Substitutions in a nanobody against a JAB1/MPN/MOV34 metalloenzyme domain-containing protein

Target sequence: MPATKELTLTQQIWDEISRHAAEAFPEECCGVILDHGKALEVRRCSNIQNTLHALDPETYRRTATTAYAMDPKELEAILQDAESRGTRIKAFYHSHPDHEAYFSEEDKAFATPFGEPTFPESIQIVISIYGRIVRRTLAFAWSDDKKDFVEIPLRKS

Starting nanobody, numbered sequentially along the chain: DVQLVESGGGLVQAGGSLGLSCAASGTVLYPWGVGWYRQAPGKQREMVATSAIFGKIKYADSAKGRFTISRDNAKNTVYLQMNSLKPEDTAVYYCNYAILPTTGERIDYWGQGTQVTVSS

This is the structural model for those sequences.
Amino acid sequence: MPATKELTLTQQIWDEISRHAAEAFPEECCGVILDHGKALEVRRCSNIQNTLHALDPETYRRTATTAYAMDPKELEAILQDAESRGTRIKAFYHSHPDHEAYFSEEDKAFATPFGEPTFPESIQIVISIYGRIVRRTLAFAWSDDKKDFVEIPLRKS
Amino acid sequence: DVQLVESGGGLVQAGGSLGLSCAASGTVLYPWGVGWYRQAPGKQREMVATSAIFGKIKYADSAKGRFTISRDNAKNTVYLQMNSLKPEDTAVYYCNYAILPTTGERIDYWGQGTQVTVSS
């Protein structure tokens, strides 16, 4: 039996993550989409990659133009809020300024810190943006069969 | 330079409790994961508990329901509360901090260990 995961976003959600990517350009944006059952909610997260780079450039060699790191305090607050309300993390998103939408080996490593996905049911969204214009948005989901992330259909409702 | 120092080990009777702590000296800016491992005499080091910074806590089957991992990121400290201890929990316990650089492979930092001995 084939696994037929797909992600559908309303126009409002689609516009919000695209706006975030454009506002952050030429830096990567990042955030979370919560699923409240009948509605989705975007929660923006600060990208602290420039702070990490400034404090330890040998370990964190890239700046926010080619990498992201979600602010851990903000993400923890989002996760605590979701748990308290019984909501799920539907997706994580980030943007690739001046690059195509793909889920890199680095993105995969961040999602699987102990060989397994931290959020196996959550979808990873990558937004390709050139010159403040979103060009392509792709979604990726964990496949237990392949032990890897695979692209899944992304639809606008 | 990151150095990890475990503390809280000791001798305890079966059924007792111990709390371990692991303090990081030096700067750990973005710890992607933390964990506790143990090594009993004549055995390989094994995972006891791990915690991803933004997600799932995982326990070895032998630890589930008895051990609790937690962390205080402001103090760069990770804890392992061990309850209902059994003689087979006797081991040197090591803490682990993992980071994931922007490029390259995961880097693991290890402490020197703290002895836990559970008498029958």

Every effect reported here rests on a model's assessment of the interface, so structures and outcomes alike are computed, not measured.

1. Q: What follows from changing Pro101 to Ala and Thr102 to Asp in the binder's CDR3? A: Predicted affinity increases. Ala101 rests against target Thr59, as proline does. Asp102 keeps threonine's contacts and adds a salt bridge to target Arg62, plus hydrogen bonds to Gln49 and the backbone of Arg61 and Arg62. A carboxylate probably suits this basic loop, though neither substitution is tested alone. This candidate becomes the parent for further changes.

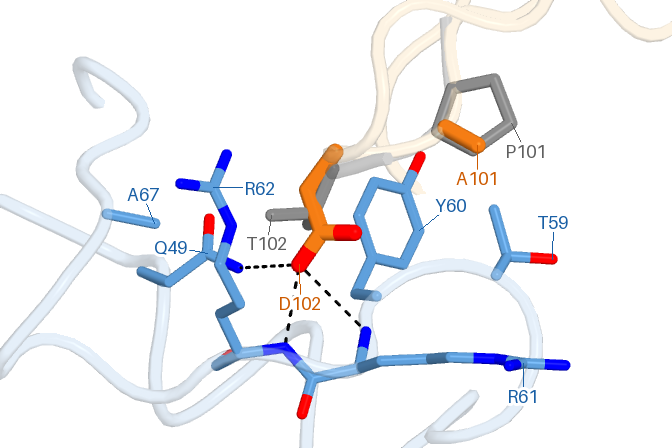
Thr102 to Asp and Pro101 to Ala, with old side chains gray, new ones orange, and target residues including Gln49, Thr59 and Arg62 blue. Each close-up shows one of several predicted models, with close polar atoms joined by dashes; only those that persist from model to model count as bonds in the text.

2. Q: Does Ile99 to Leu in CDR3 matter? A: Predicted affinity is essentially unchanged. Isoleucine grazes target Thr59 and Tyr60, and leucine only Tyr60, suggesting a peripheral position. New contacts elsewhere, with target Ala109 and Phe110, bring no clear benefit. The parent stays.

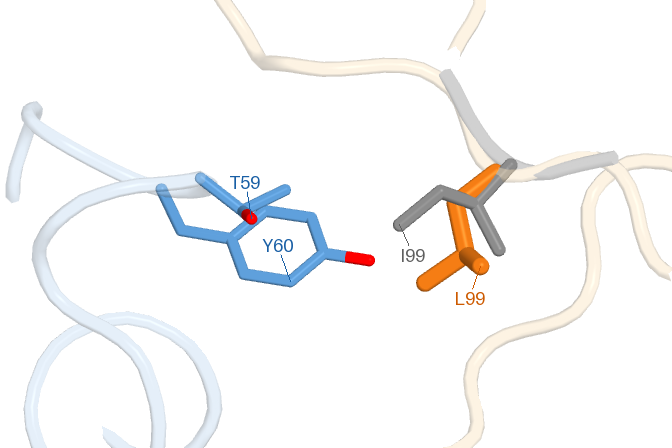
Ile99 to Leu beside target Thr59 and Tyr60.

3. Q: How does the binder fare with Tyr30 to His in CDR1, Lys58 to His in CDR2 and Ala101 to Ile in CDR3? A: It is a poorer predicted binder. His30 retains a hydrogen bond to the backbone of target Met70, but the smaller, more polar ring loses packing against Ile48 and Met70. His58 gives up a salt bridge to target Glu116. Ile101 still meets target Thr59, while neighboring binder Asp102 loses its salt bridge and its backbone bond to Thr59. Any of these losses could contribute, and the parent is retained.

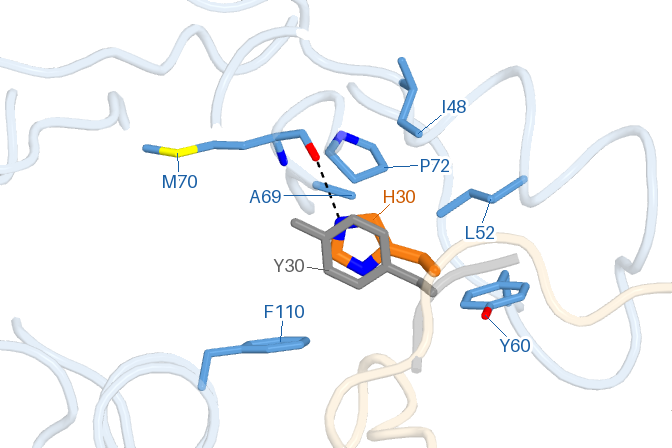
Tyr30 to His among target Ile48, Leu52, Met70 and Pro72.

4. Q: What about Val28 to Thr in CDR1, with Ala52 to Asp and Lys58 to Ile in CDR2? A: Predicted affinity rises, and all three carry forward. Asp52 keeps alanine's contact with target Phe114, reaches Pro113 and hydrogen-bonds to Thr118. Ile58 trades the salt bridge for nonpolar packing against Phe114, while Thr28 only brushes target Leu55. Binder Phe54 also gains target Phe92, Phe110 and Pro113. Together, the changes may seat CDR2 more snugly.

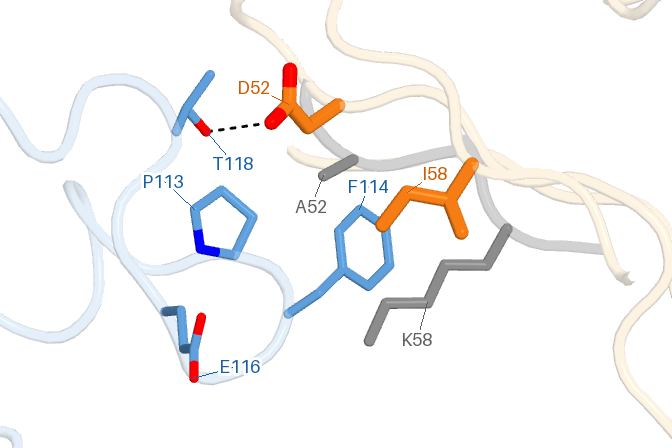
Ala52 to Asp and Lys58 to Ile near target Pro113, Phe114, Glu116 and Thr118.

5. Q: What do Asp52 to Glu in CDR2 and Leu100 to Tyr in CDR3 do? A: Predicted affinity falls sharply. Glu52 keeps the charge but loses target Thr118 and Pro113, and hardly reaches Phe114. Tyr100 holds target Phe110 and exchanges Ala109 for Pro113. Binder Thr50 and Phe54 also lose packing, so either larger side chain may unsettle the fit. Neither is kept.

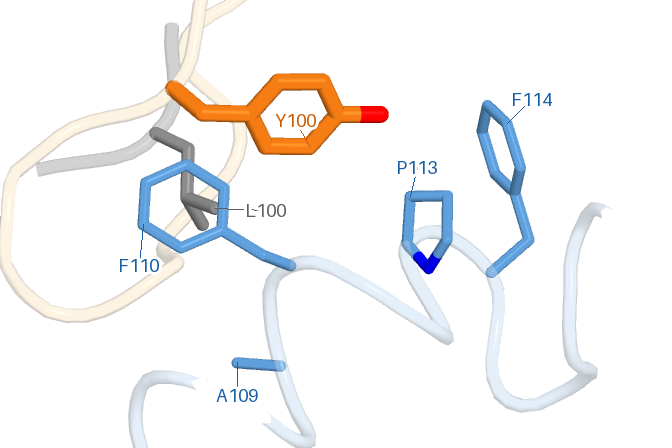
Leu100 to Tyr with target Ala109, Phe110, Pro113 and Phe114.

6. Q: How do Pro31 to Ile and Trp32 to Leu in CDR1 compare with the parent? A: The candidate comes out ahead in the prediction and replaces it. Position 31 makes no lasting target contact in either form. Leu32 still lies against target Phe110 and Pro113, without tryptophan's hydrogen bond to the Phe110 backbone. Binder Tyr30 gains target Tyr60 and Met70, and binder Arg106 gains Phe114. Less bulk or the removal of proline may let the loop settle.

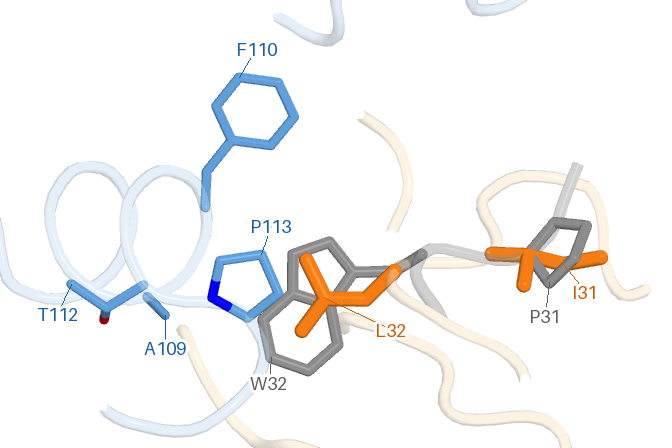
Trp32 to Leu and Pro31 to Ile, shown with target Phe110 and Pro113.

7. Q: What happens with Asp52 to Lys alone in CDR2? A: Predicted affinity is much lower, so Asp52 stays. Lysine touches target Phe114 but loses Pro113 and the Thr118 hydrogen bond, and binder Tyr30 loses part of its packing. This isolated change suggests that the site prefers a short hydrogen-bond acceptor to a long, positive side chain.

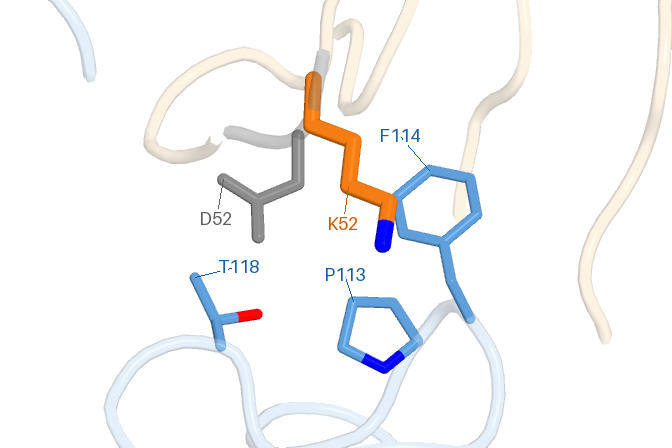
Asp52 to Lys beside target Pro113, Phe114 and Thr118.

8. Q: What comes of Tyr30 to Phe, Phe54 to Arg and Asp102 to Thr, one in each CDR? A: Predicted affinity decreases greatly, and the parent stands. The candidate cannot be placed reliably, so its contacts are unknown. Chemically, it removes Tyr30's hydroxyl and Asp102's charge, and puts a charge where Phe54 meets hydrophobic target residues such as Leu75, Leu79 and Phe92. Each is a plausible cost.

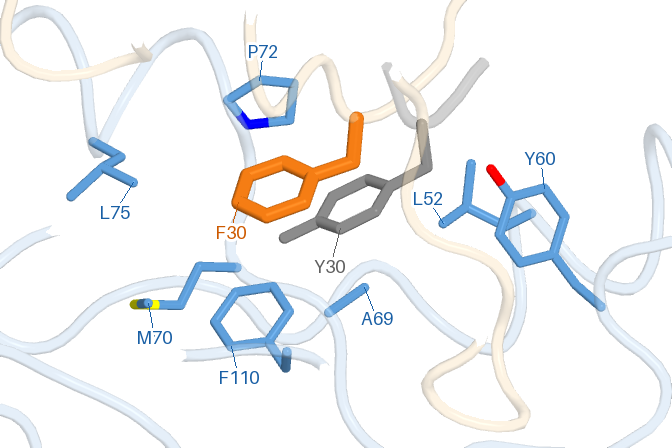
Tyr30 to Phe with target Leu52, Tyr60, Met70 and Pro72.

9. Q: What is the effect of Asp102 to Thr with Thr103 to Leu in CDR3? A: This is a far poorer predicted binder and is set aside. No dependable bound arrangement emerges. Losing the salt bridge to target Arg62 may matter, but the starting nanobody adopts a pose with Thr102, so Leu103 or the intervening changes may share responsibility.

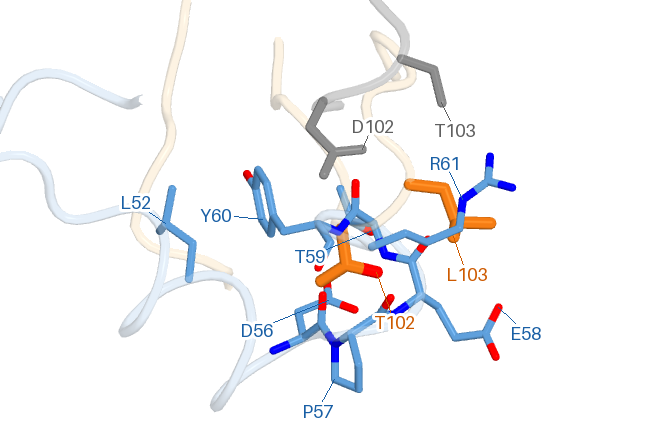
Asp102 to Thr and Thr103 to Leu, laid onto the parent's pose near target Thr59, Tyr60 and Arg61.

10. Q: And Thr103 to Tyr by itself in CDR3? A: Predicted affinity is higher, making this the new parent. Threonine only skims target Arg61 and Glu106, whereas tyrosine lies against Arg62. Aromatic rings pair well with arginine, which may outweigh binder Leu100 losing target Ala109 and binder Asp102 now sitting near the like-charged Glu106.

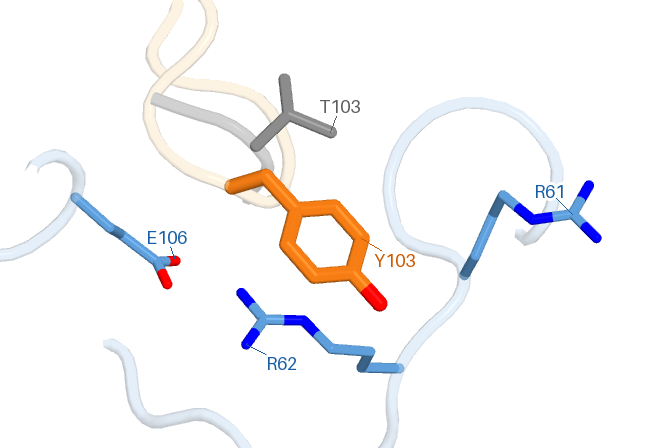
Thr103 to Tyr beside target Arg61, Arg62 and Glu106.

11. Q: Where do Thr27 to Ser in CDR1, plus Asp52 to Tyr and Phe54 to Met in CDR2, leave the binder? A: It comes out far behind in the prediction. Tyr52 touches target Thr118 without hydrogen-bonding to it. Met54 covers less of the hydrophobic patch, losing target Leu75, Leu79 and Pro113, and Ser27 loses only glancing contacts. The CDR2 changes seem the likelier causes, and none of the three is kept.

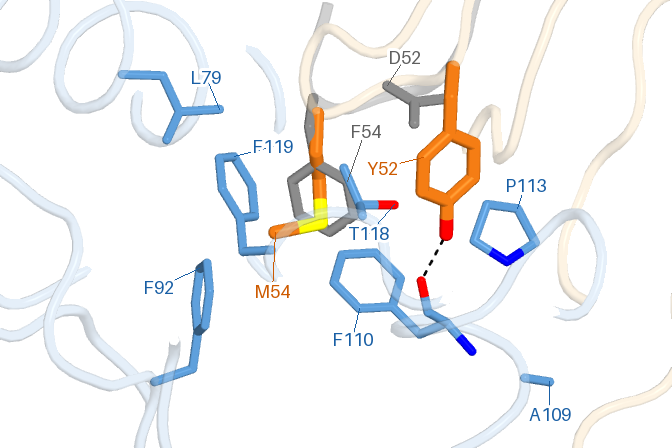
Phe54 to Met and Asp52 to Tyr among target Leu79, Phe92, Phe110 and Thr118.

12. Q: What results from Leu32 to Phe in CDR1 and Asp52 to Pro in CDR2? A: Predicted affinity falls steeply, leaving the parent in place. Phe32 has the same partners as leucine, but Pro52 retains only target Phe114. Despite some new packing elsewhere, binder Ile53 loses target Phe110 and binder Phe54 loses Phe92. The missing bond to target Thr118 is again a possible cause.

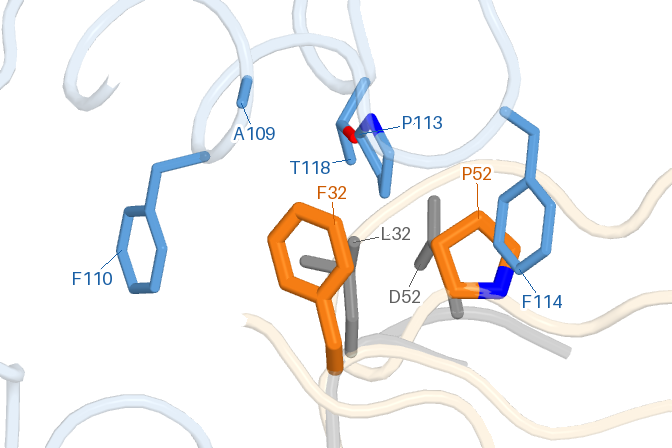
Leu32 to Phe and Asp52 to Pro near target Phe110, Pro113, Phe114 and Thr118.

13. Q: How does the binder respond to Gly33 to Lys, Asp52 to Gly and Tyr103 to Phe, one per CDR? A: Predicted affinity is far lower. The nanobody sits differently, with Lys33 forming a salt bridge to target Asp56 and a hydrogen bond to Thr59. Gly52 loses aspartate's partners, and Phe103 has no stable contact. The new bonds apparently cannot make up for the old arrangement, and the parent stays.

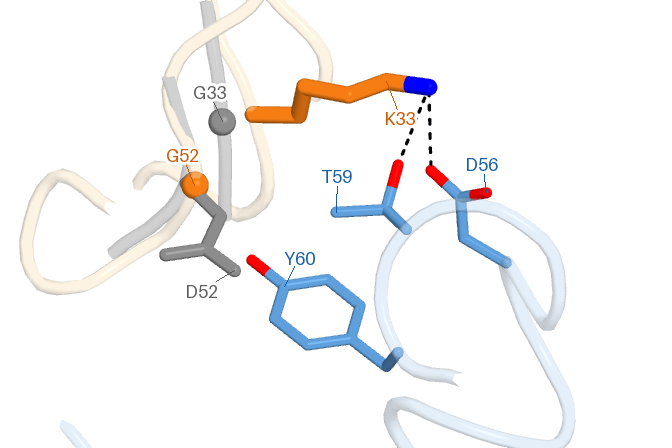
Asp52 to Gly and Gly33 to Lys near target Asp56, Thr59 and Tyr60, with the parent laid onto the candidate's pose.

14. Q: What if binder Leu32, Asp52 and Asp102 all change to Thr? A: Predicted affinity decreases markedly, and the candidate is dropped. Thr32 loses target Phe110 and Pro113, and Thr52 keeps only Phe114. Thr102 preserves the backbone pairing with target Thr59 but lacks the Gln49 hydrogen bond and Arg62 salt bridge. With losses in every CDR, no single cause can be assigned.

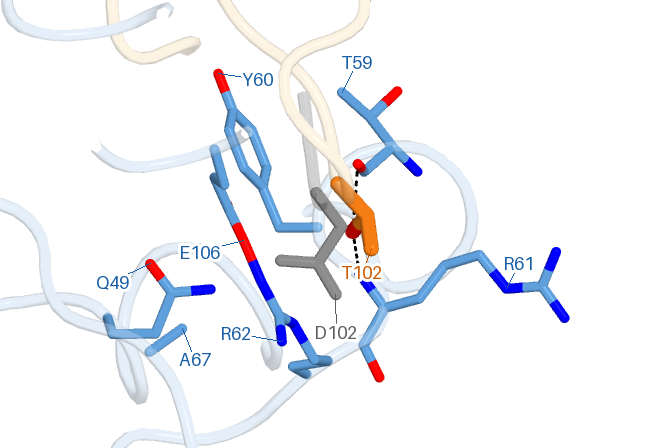
Asp102 to Thr with target Gln49, Thr59, Arg61 and Arg62.

15. Q: Does Ile99 to Val in CDR3 make a difference? A: Predicted affinity stays about level. Both side chains merely brush target Tyr60, so the shorter one probably gives up little. The parent keeps Ile99.

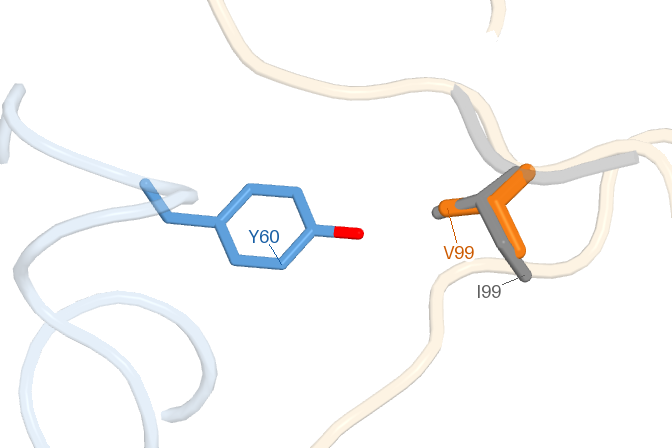
Ile99 to Val beside target Tyr60.

Candidate 10 is the best overall, with far higher predicted affinity than the start. It carries Thr28, Ile31, Leu32, Asp52, Ile58, Ala101, Asp102 and Tyr103.

Final sequence: DVQLVESGGGLVQAGGSLGLSCAASGTTLYILGVGWYRQAPGKQREMVATSDIFGKIIYADSAKGRFTISRDNAKNTVYLQMNSLKPEDTAVYYCNYAILADYGERIDYWGQGTQVTVSS

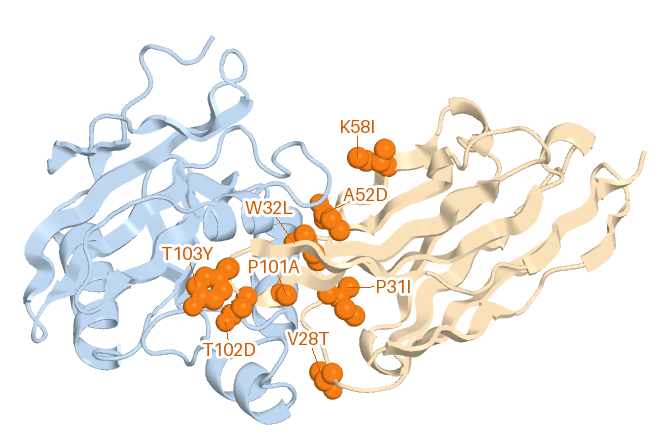
The final complex, with the target pale blue, the binder pale orange and side chains that differ from the start as orange spheres.

The predictions favor hydrophobic packing supported by well-placed aspartates. Binder Tyr30 lies among target Ile48, Leu52, Tyr60 and Pro72 while hydrogen-bonding to the Met70 backbone. Binder Phe54 covers target Leu75, Leu79, Phe92 and Phe110, and leucine at binder position 32 suffices against Phe110 and Pro113. Binder Asp52 supplies a short acceptor for target Thr118, while Asp102 and Tyr103 offer target Arg62 a negative charge and an aromatic ring.

Above all, the predictions argue against replacing binder Asp52: every candidate that does so fares much worse, though only lysine is tested alone. They also discourage replacing binder Tyr30, Phe54 or Asp102, on the weaker evidence of combined substitutions. Conservative changes at binder position 99 make little predicted difference.